The target was a bacterial protein of the pyridoxamine 5'-phosphate oxidase family. Its site combined strands, helical surface and a long loop bearing tryptophans and arginines.

Target sequence: MLIHEMTEDECRTALNQMDFGRLACVRGDQPYIVPVHFSYDGRHLYGITTLGQKIEWMRSNPLVCLEIDERTTPDQWVSIVVFGRYEELPDTPEHQRVRSHALEVLQSRTMWWEPACVPTERRERRPPIFYRISIEEVTGRRATPDAIAAALLSAEKSPWVGGG

Starting 68-residue minibinder: HPRPLSYQEAIELGYITPEIQRFFDRKFEEYRQKLKRLGYSDAETERRVEEAKARAAPYYMYMINDDF

A model of the two together, with the target as the first chain:
């Protein structure tokens, strides 16, 4: 297994194919982490939620950390860490376009025709809260299986390849 | 026994607002026009649109990131 430190461009490219991670927020010295669905549009990560602890904390301190990973096998995976800032998108005339954009981005990344498999017991009024996260710093690591890593190293060491 | 919310239930509980309804109505109309361009009959087109409507609420509710 070869571990590669990803560039910012590699991280942003990978985020285009990801839609689920762990969002950390803080109040004082206390961290709080929840799983979140999101969609990345090349600049911001968008989400929809309802009022709860993460929103109360992020309204007080907008600094957040988001971890996203995809693990195909123990030796083939990607892990990305985003340091970012929460921005709420309130229901006002000046936010109408960005809220509409958030819905477009969130809808475009999931096959919404397929059944949702997560039942919910919550039958209370839960008005939606639209938000996005701006990226202040992003880092990532990619693990590659030994067979693929060996092939890539061979290609780099040979300035020419027979036949093409 | 838990089950997905219907579209109407999601509206009644305030998850689907008038703004979100307008978004989905636009998407359903875009889908209808796509099906017509592909040559589906009116009856088959409306059947497929109704199936998409039945899936919209469960999908939208799945995207909502509630706290634990």
């Amino acid at each position: 297994m070869l571990i590669h430190e990803m560039t910012e461009d590699e991280c942003r490219t990978a985020l285009n194919q990801m839609d689920f991670g762990r969002l950390a927020c803080v109040r004082g010295d206390q961290p709080y982490i929840v799983p979140v669905h999101f969609s990345y549009d090349g600049r911001h990560l968008y989400g929809i939620t309802t009022l709860g602890q993460k929103i109360e904390w992020m309204r007080s301190n907008p600094l957040v950390c988001l971890e996203i990973d995809e693990r195909t096998t123990p030796d083939q995976w990607v892990s990305i860490v985003v340091f970012g800032r929460y921005e709420e998108l309130p229901d006002t005339p000046e936010h109408q376009r960005v809220r509409s954009h958030a819905l477009e981005v969130l809808q475009s990344r999931t096959m919404w025709w397929e059944p949702a498999c997560v039942p919910t017991e919550r039958r209370e009024r839960r008005p939606p809260i639209f938000y996005r996260i701006s990226i202040e710093e992003v880092t990532g690591r990619r693990a590659t299986p030994d067979a693929i890593a060996a092939a890539l190293l061979s290609a780099e060491k040979s300035p020419w390849v027979g036949g093409g | 026994h838990p089950r997905p919310l219907s579209y109407q239930e999601a509206i009644e509980l305030g998850y689907i607002t008038p703004e979100i309804q307008r978004f989905f109505d636009r998407k359903f109309e875009e889908y209808r026009q796509k099906l017509k361009r592909l040559g589906y009959s009116d009856a088959e087109t409306e059947r497929r649109v109704e199936e998409a409507k039945a899936r919209a609420a469960p999908y939208y509710m799945y995207m909502i990131n509630d706290d634990f």

Every structure and outcome here reflects a computational prediction of the interface, not a laboratory measurement. Each step was built on and compared with the reference, the best design up to that point, and its replacements were carried forward only where stated.

## Step 1: L5Y and F23L

In the presence of L5Y and F23L, predicted binding appeared diminished. The binder's F23, in helix 2, had rested against target L103, E104 and Q107, while loop residue L5 only grazed target R123. Leucine may have covered the helical patch less well, but the variant could not be placed reliably, leaving the cause uncertain.

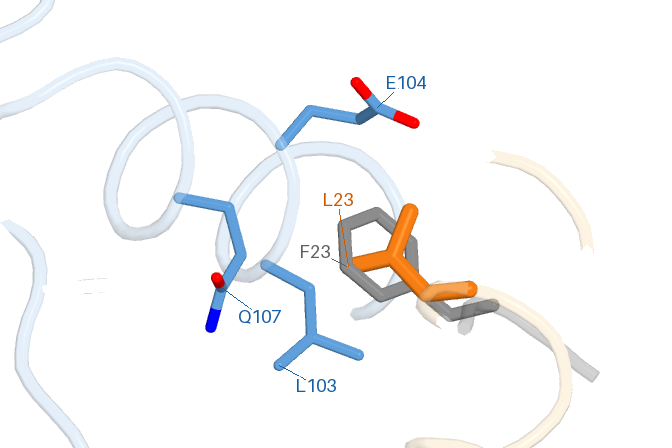
F23L beside target L103, E104 and Q107, with the old side chain gray, the new one orange and target residues blue. Only one of the repeated predictions is pictured each time, with dashes for its possible hydrogen bonds; the text counts only contacts that most of the models share.

## Step 2: P4S and A56M

If P4S and A56M were made, the prediction suggested, binding would be about the same. Loop residue S4 touched the target only lightly, like the proline before it. In helix 3, A56 had packed against target W112, whereas M56 merely brushed target Q107 and W113. The binder shifted, and its Y59 left target T110 and W112.

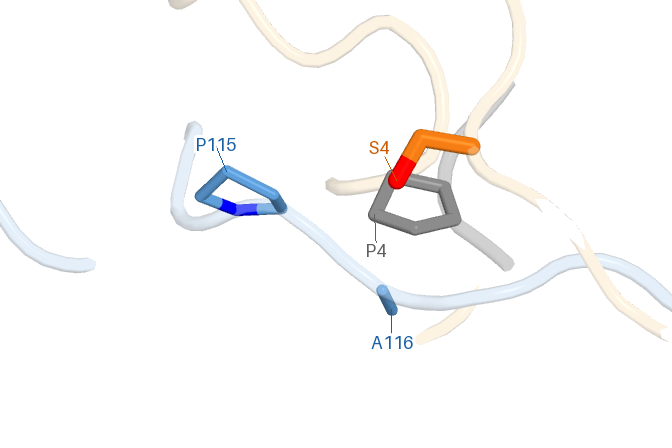
P4S beside target P115 and A116.

## Step 3: R55G and A56M

With R55G and A56M, the modelled association seemed to improve, and this design became the reference. Glycine gave up the arginine's packing against target W113, but M56 now lay against target W112 and formed a backbone hydrogen bond with it. Since methionine had not done so in step 2, removing its bulky neighbour may have let helix 3 settle against the loop.

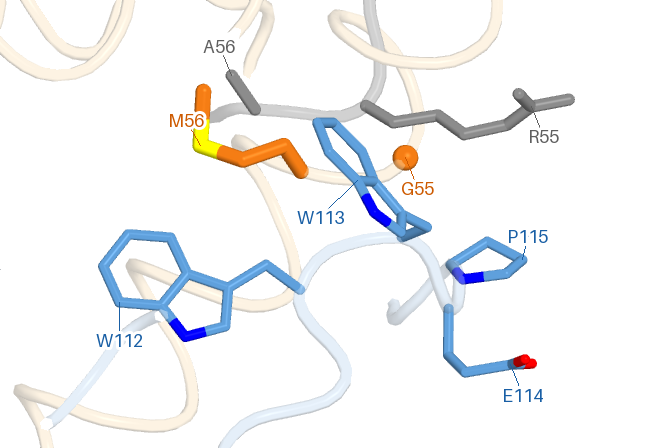
R55G and A56M beside target W112, W113, E114 and P115.

## Step 4: P4S and P58A

In the presence of P4S and P58A, computed binding appeared enhanced, and both were kept. S4 hydrogen-bonded to the backbone of target V118, which proline's side chain cannot do. In helix 3, position 58 moved from target A116 to V118. Alanine may also have made the helix more regular, though neither replacement was tested alone.

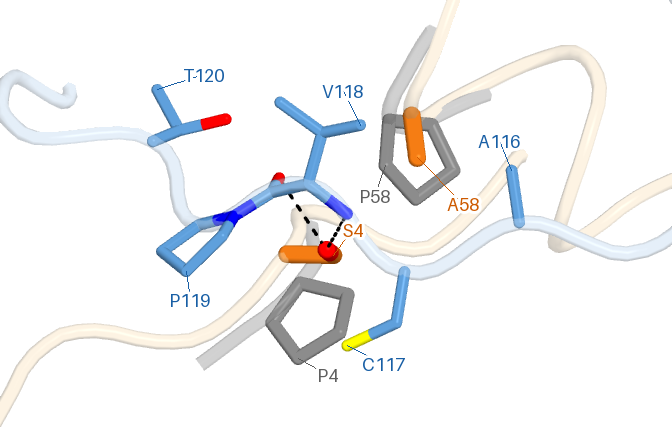
P4S and P58A beside target residues A116 to T120.

## Step 5: L5M, E19V, G55S and M63Q

If L5M, E19V, G55S and M63Q were made, binding was expected to be severely compromised. Valine removed the salt bridge from helix 2 to target R99. Q63 traded packing against target H37 and W112 for hydrogen bonds to target L106 and Q107. M5 still met target T120, and S55 bonded to the target backbone at E114 and A116. The new bonds apparently could not repay the lost charge pairing and nonpolar contact.

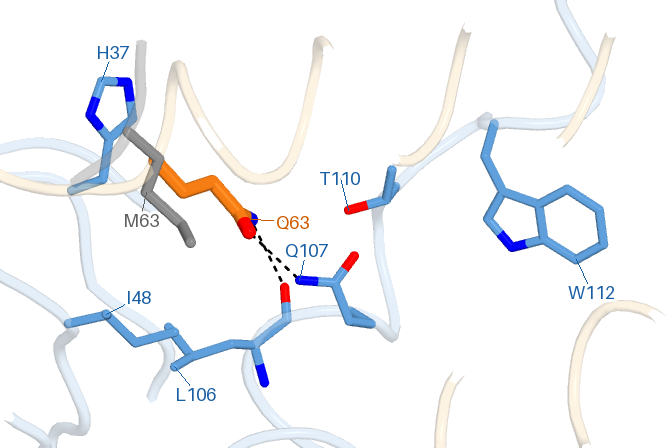
M63Q among target H37, L106, Q107 and W112.

## Step 6: F23W and F24M

With F23W and F24M, both in helix 2, the predicted association seemed to deteriorate. W23 kept phenylalanine's partners and added a hydrogen bond to target E104. However, M24 lost the packing against target W112, and binder K27 left target Q107. Either the missing ring at 24 or the larger ring at 23 could have been responsible.

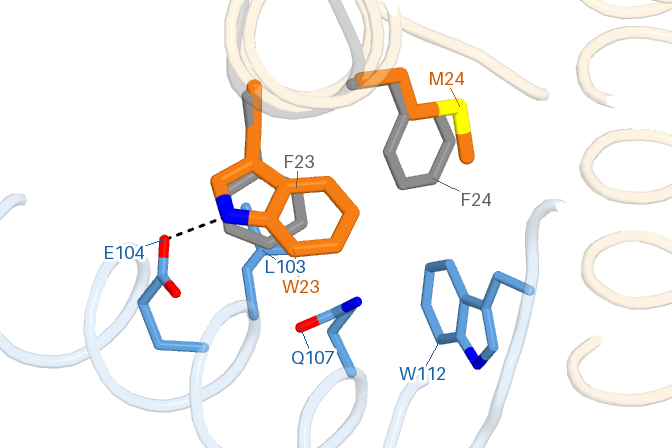
F23W and F24M beside target L103, E104, Q107 and W112.

## Step 7: S4P, G55A, Y59R and F68Q

In the presence of S4P, G55A, Y59R and F68Q, modelled binding appeared diminished. Proline removed the hydrogen bond to target V118, and R59 kept target T110 but lost W112. Terminal Q68 gave up packing against target V34 and P35 and a bond to Y32, while position 55 remained peripheral. Several losses probably added up.

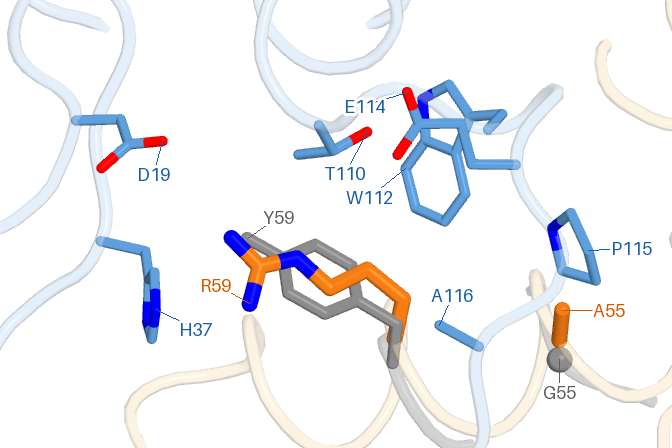
Y59R and G55A beside target T110, W112 and P115.

## Step 8: P2Y, E19Y, F23K and D66N

If P2Y, E19Y, F23K and D66N were made, binding was predicted to be greatly compromised. No dependable pose emerged, so only the old contacts offered clues. Binder P2 had scarcely touched the target, but E19 and D66 had paired with target R99 and K54. Neutralizing both acids while putting a charge near target L103 plausibly removed several supports at once.

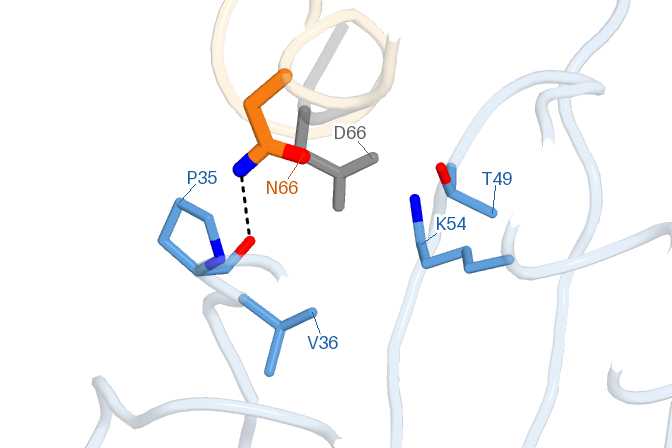
D66N beside target P35, V36, T49 and K54.

## Step 9: G14F and K27R

With G14F and K27R, the computed association seemed to deteriorate. R27 preserved lysine's contacts with target E104 and Q107, and F14, like glycine, made only glancing contact. The binder's N-terminus gained contacts, but its Y15 lost target T50 and E124, and its M56 stopped packing against target W112. Replacing the flexible glycine may have distorted the loop carrying Y15.

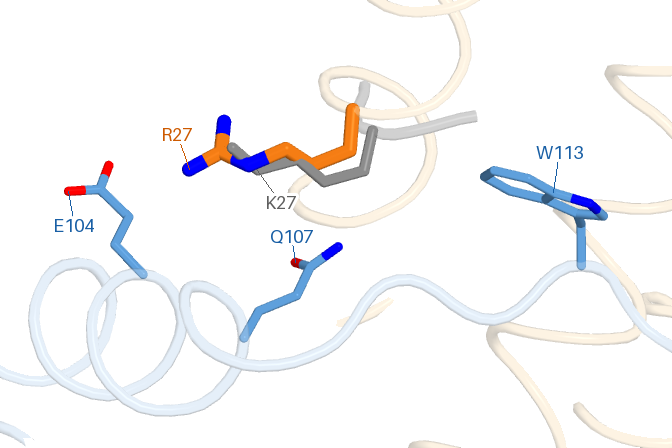
K27R beside target E104, Q107 and W113.

## Step 10: K34E, Y59Q, D67E and F68Q

In the presence of K34E, Y59Q, D67E and F68Q, predicted binding appeared enhanced, and all four entered the reference. Q59 stayed against target T110 and exchanged packing with W112 for hydrogen bonds to the target backbone at M111 and E114. In the tail, E67 kept aspartate's hydrogen bonds, adding packing against target V34, Q53 and K54 and a salt bridge to that lysine. Neither E34 nor Q68 made lasting contact, so the amide at 59 and the longer acid at 67 were the likelier contributors.

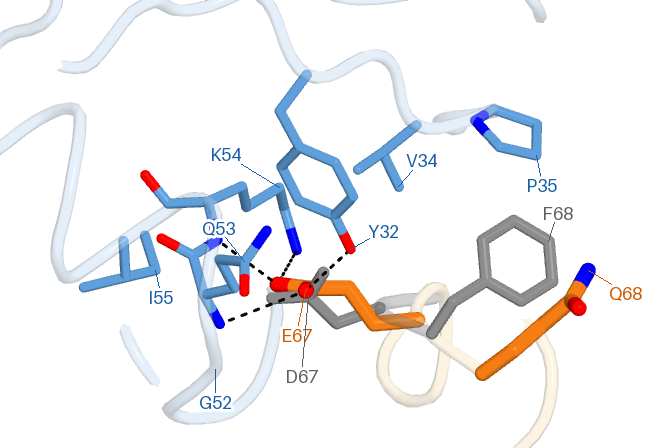
D67E and F68Q beside target Y32, V34, P35, Q53 and K54.

## Step 11: R3K, L5V, E12R and F28Y

If R3K, L5V, E12R and F28Y were made, binding was expected to suffer heavily. K3 made no lasting contact, V5 lost target T120, and Y28 lost target W112. In helix 1, R12 gave up a backbone bond to target R125 and sat near target R123. Repulsion from this arginine-rich loop probably compounded the lost packing.

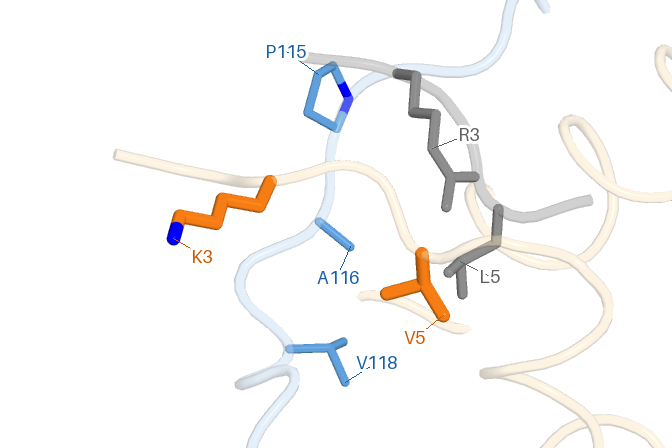
R3K and L5V near target P115, A116 and V118, with the old binder superimposed on the new pose.

## Step 12: S4L and F28I

With S4L and F28I, the modelled association seemed to deteriorate sharply. L4 packed against target A116 and C117 but lost serine's bond to V118. I28 left target W112 and only skimmed W113. Binder Q59, Y62 and I64 also lost contacts, suggesting that the disturbance spread along helix 3.

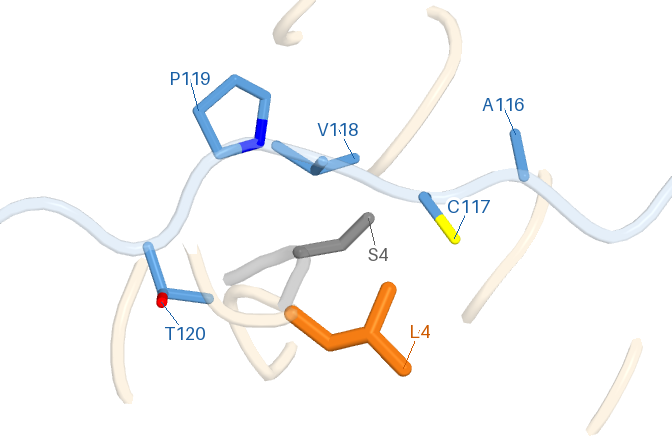
S4L beside target residues A116 to T120.

## Step 13: R3F, E12D, I64V and D66E

In the presence of R3F, E12D, I64V and D66E, computed binding appeared greatly diminished. The contacts explained little: F3 replaced a like-charge approach to target R123 with packing, and D12 and V64 kept their partners. E66 still paired with target K54 but moved from target V34 and T49 toward P35, V36 and H37, perhaps straining the tail. Binder S4 also lost its bond to target V118.

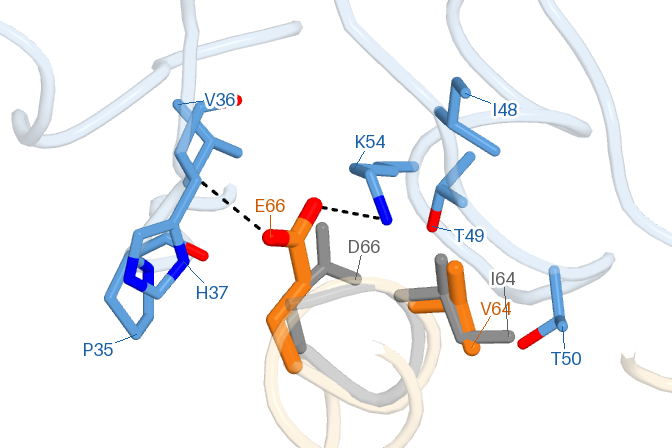
D66E and I64V among target H37, I48, T49, T50 and K54.

## Step 14: P2F and I20L

If P2F and I20L were made, binding was predicted to be severely compromised. F2 extended proline's contact with target P119 to C117 and V118, and L20 met target L103, P128 and F130, as isoleucine had. Elsewhere, binder S4 and Q59 lost hydrogen bonds, and binder F24 replaced F28 against target W112. Added bulk or altered branching may have changed how the binder sat.

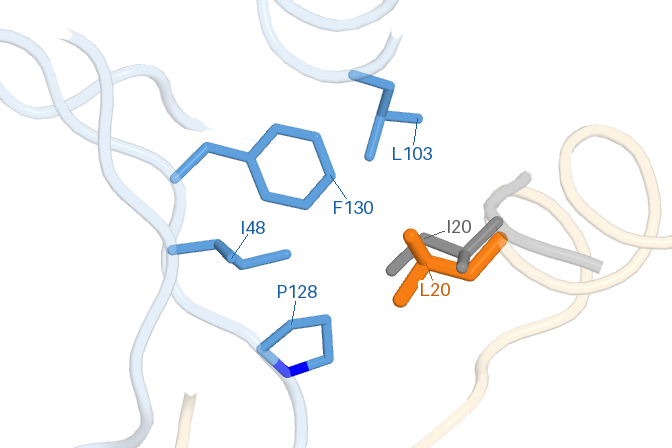
I20L among target I48, L103, P128 and F130.

## Step 15: L5Y and F24D

With L5Y and F24D, the predicted association seemed to hold, and the reference stayed unchanged. Y5 reached target V118 as well as T120, and D24 hydrogen-bonded to target Q107, whereas F24 had no stable partner in this reference. Losses at binder S4, L13 and Y15 may have cancelled the gains.

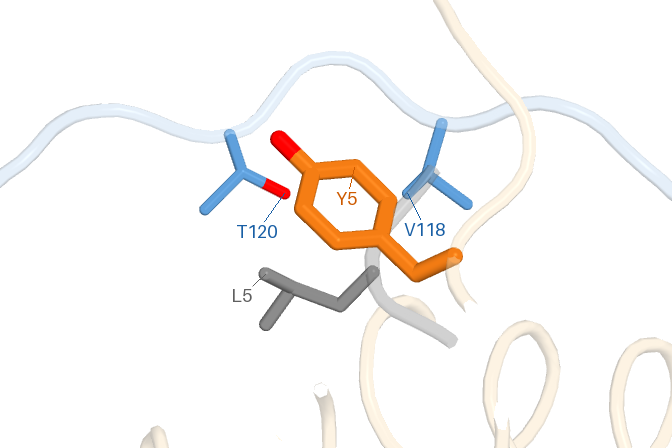
L5Y near target V118 and T120, with the old binder superimposed on the new pose.

## Step 16: L5N, F23Y, R26N and K27L

In the presence of L5N, F23Y, R26N and K27L, modelled binding appeared sharply diminished. Y23 retained phenylalanine's packing, but N26 and L27 could not form the salt bridges to target E104, and N5 lost target T120. Leaving that glutamate without its positive partners was a likely cost.

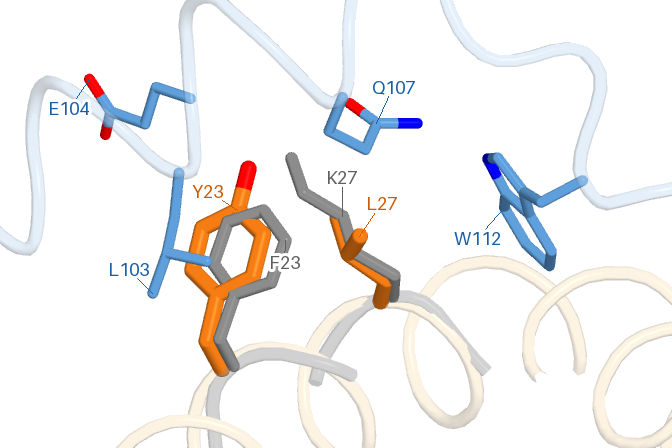
F23Y and K27L beside target L103, E104, Q107 and W112.

## Step 17: S4P and E67D

If S4P and E67D were made, binding was expected to be compromised. Proline again removed the bond to target V118. D67 kept the salt bridge to target K54 but lost target Y32 and V34, suggesting that reach mattered here beyond charge alone.

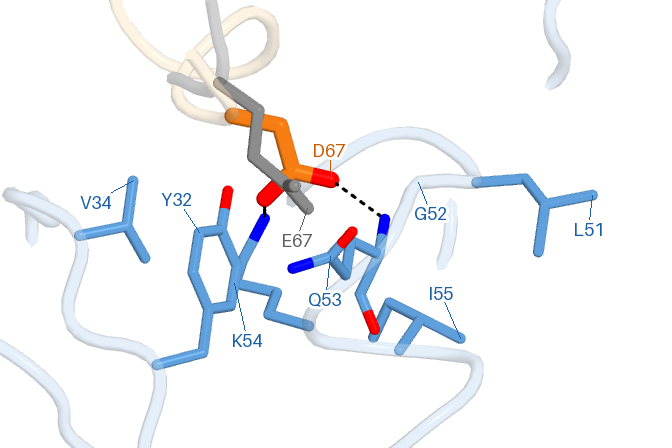
E67D beside target Y32, V34, G52, Q53 and K54.

## Step 18: D66Y and E67D

With D66Y and E67D, the computed association seemed to deteriorate greatly. Y66 found packing against target F20, P35 and H37 but surrendered the hydrogen bond to target T49 and the salt bridge to K54. D67 lost its hydrogen bonds to target Y32, Q53 and K54. Aromatic contact was apparently a poor substitute for this polar network.

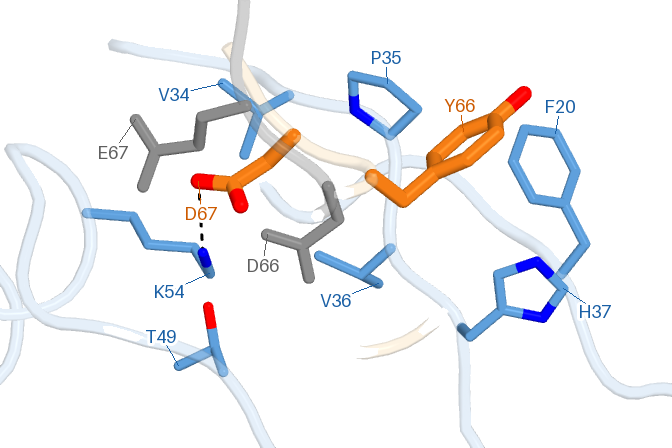
E67D and D66Y among target F20, V34, P35, H37, T49 and K54.

## The resulting design

The best design came from step 10 and carried P4S, K34E, R55G, A56M, P58A, Y59Q, D67E and F68Q. It was predicted to bind far better than the start, with a confidently modelled interface.

Final sequence: HPRSLSYQEAIELGYITPEIQRFFDRKFEEYRQELKRLGYSDAETERRVEEAKAGMAAQYMYMINDEQ

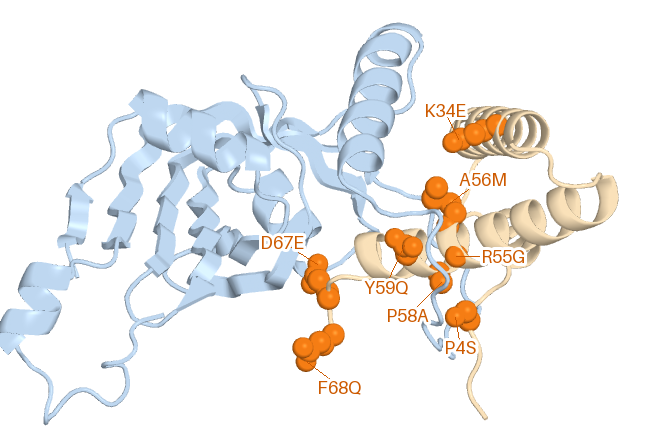
The whole final complex, with the target pale blue, the binder pale orange and side chains that differ from the start as orange spheres.

Because replacements always came in groups, preferences at single positions remained inferences. In binder helix 2, the predictions favored nonpolar I20 and F23 around target L103, and F28 against target W112. Beside these belonged an acid at 19 for target R99 and bases at 26 and 27 for target E104.

Along the target's long loop, they favored small binder residues at 55 and 58, methionine at 56, and S4 and Q59 to bond with the target backbone, although step 15 tolerated losing the serine's bond. Near the binder's C-terminus, they favored I64 against target I48 to T50, then a short acid at 66 and a longer one at 67 around target K54.

The predictions argued against removing these charge pairs, adding positive charge near target R123, or placing bulk at binder position 14. Even conservative exchanges at binder positions 20, 23, 28, 64 and 66 appeared only in designs predicted to bind less well.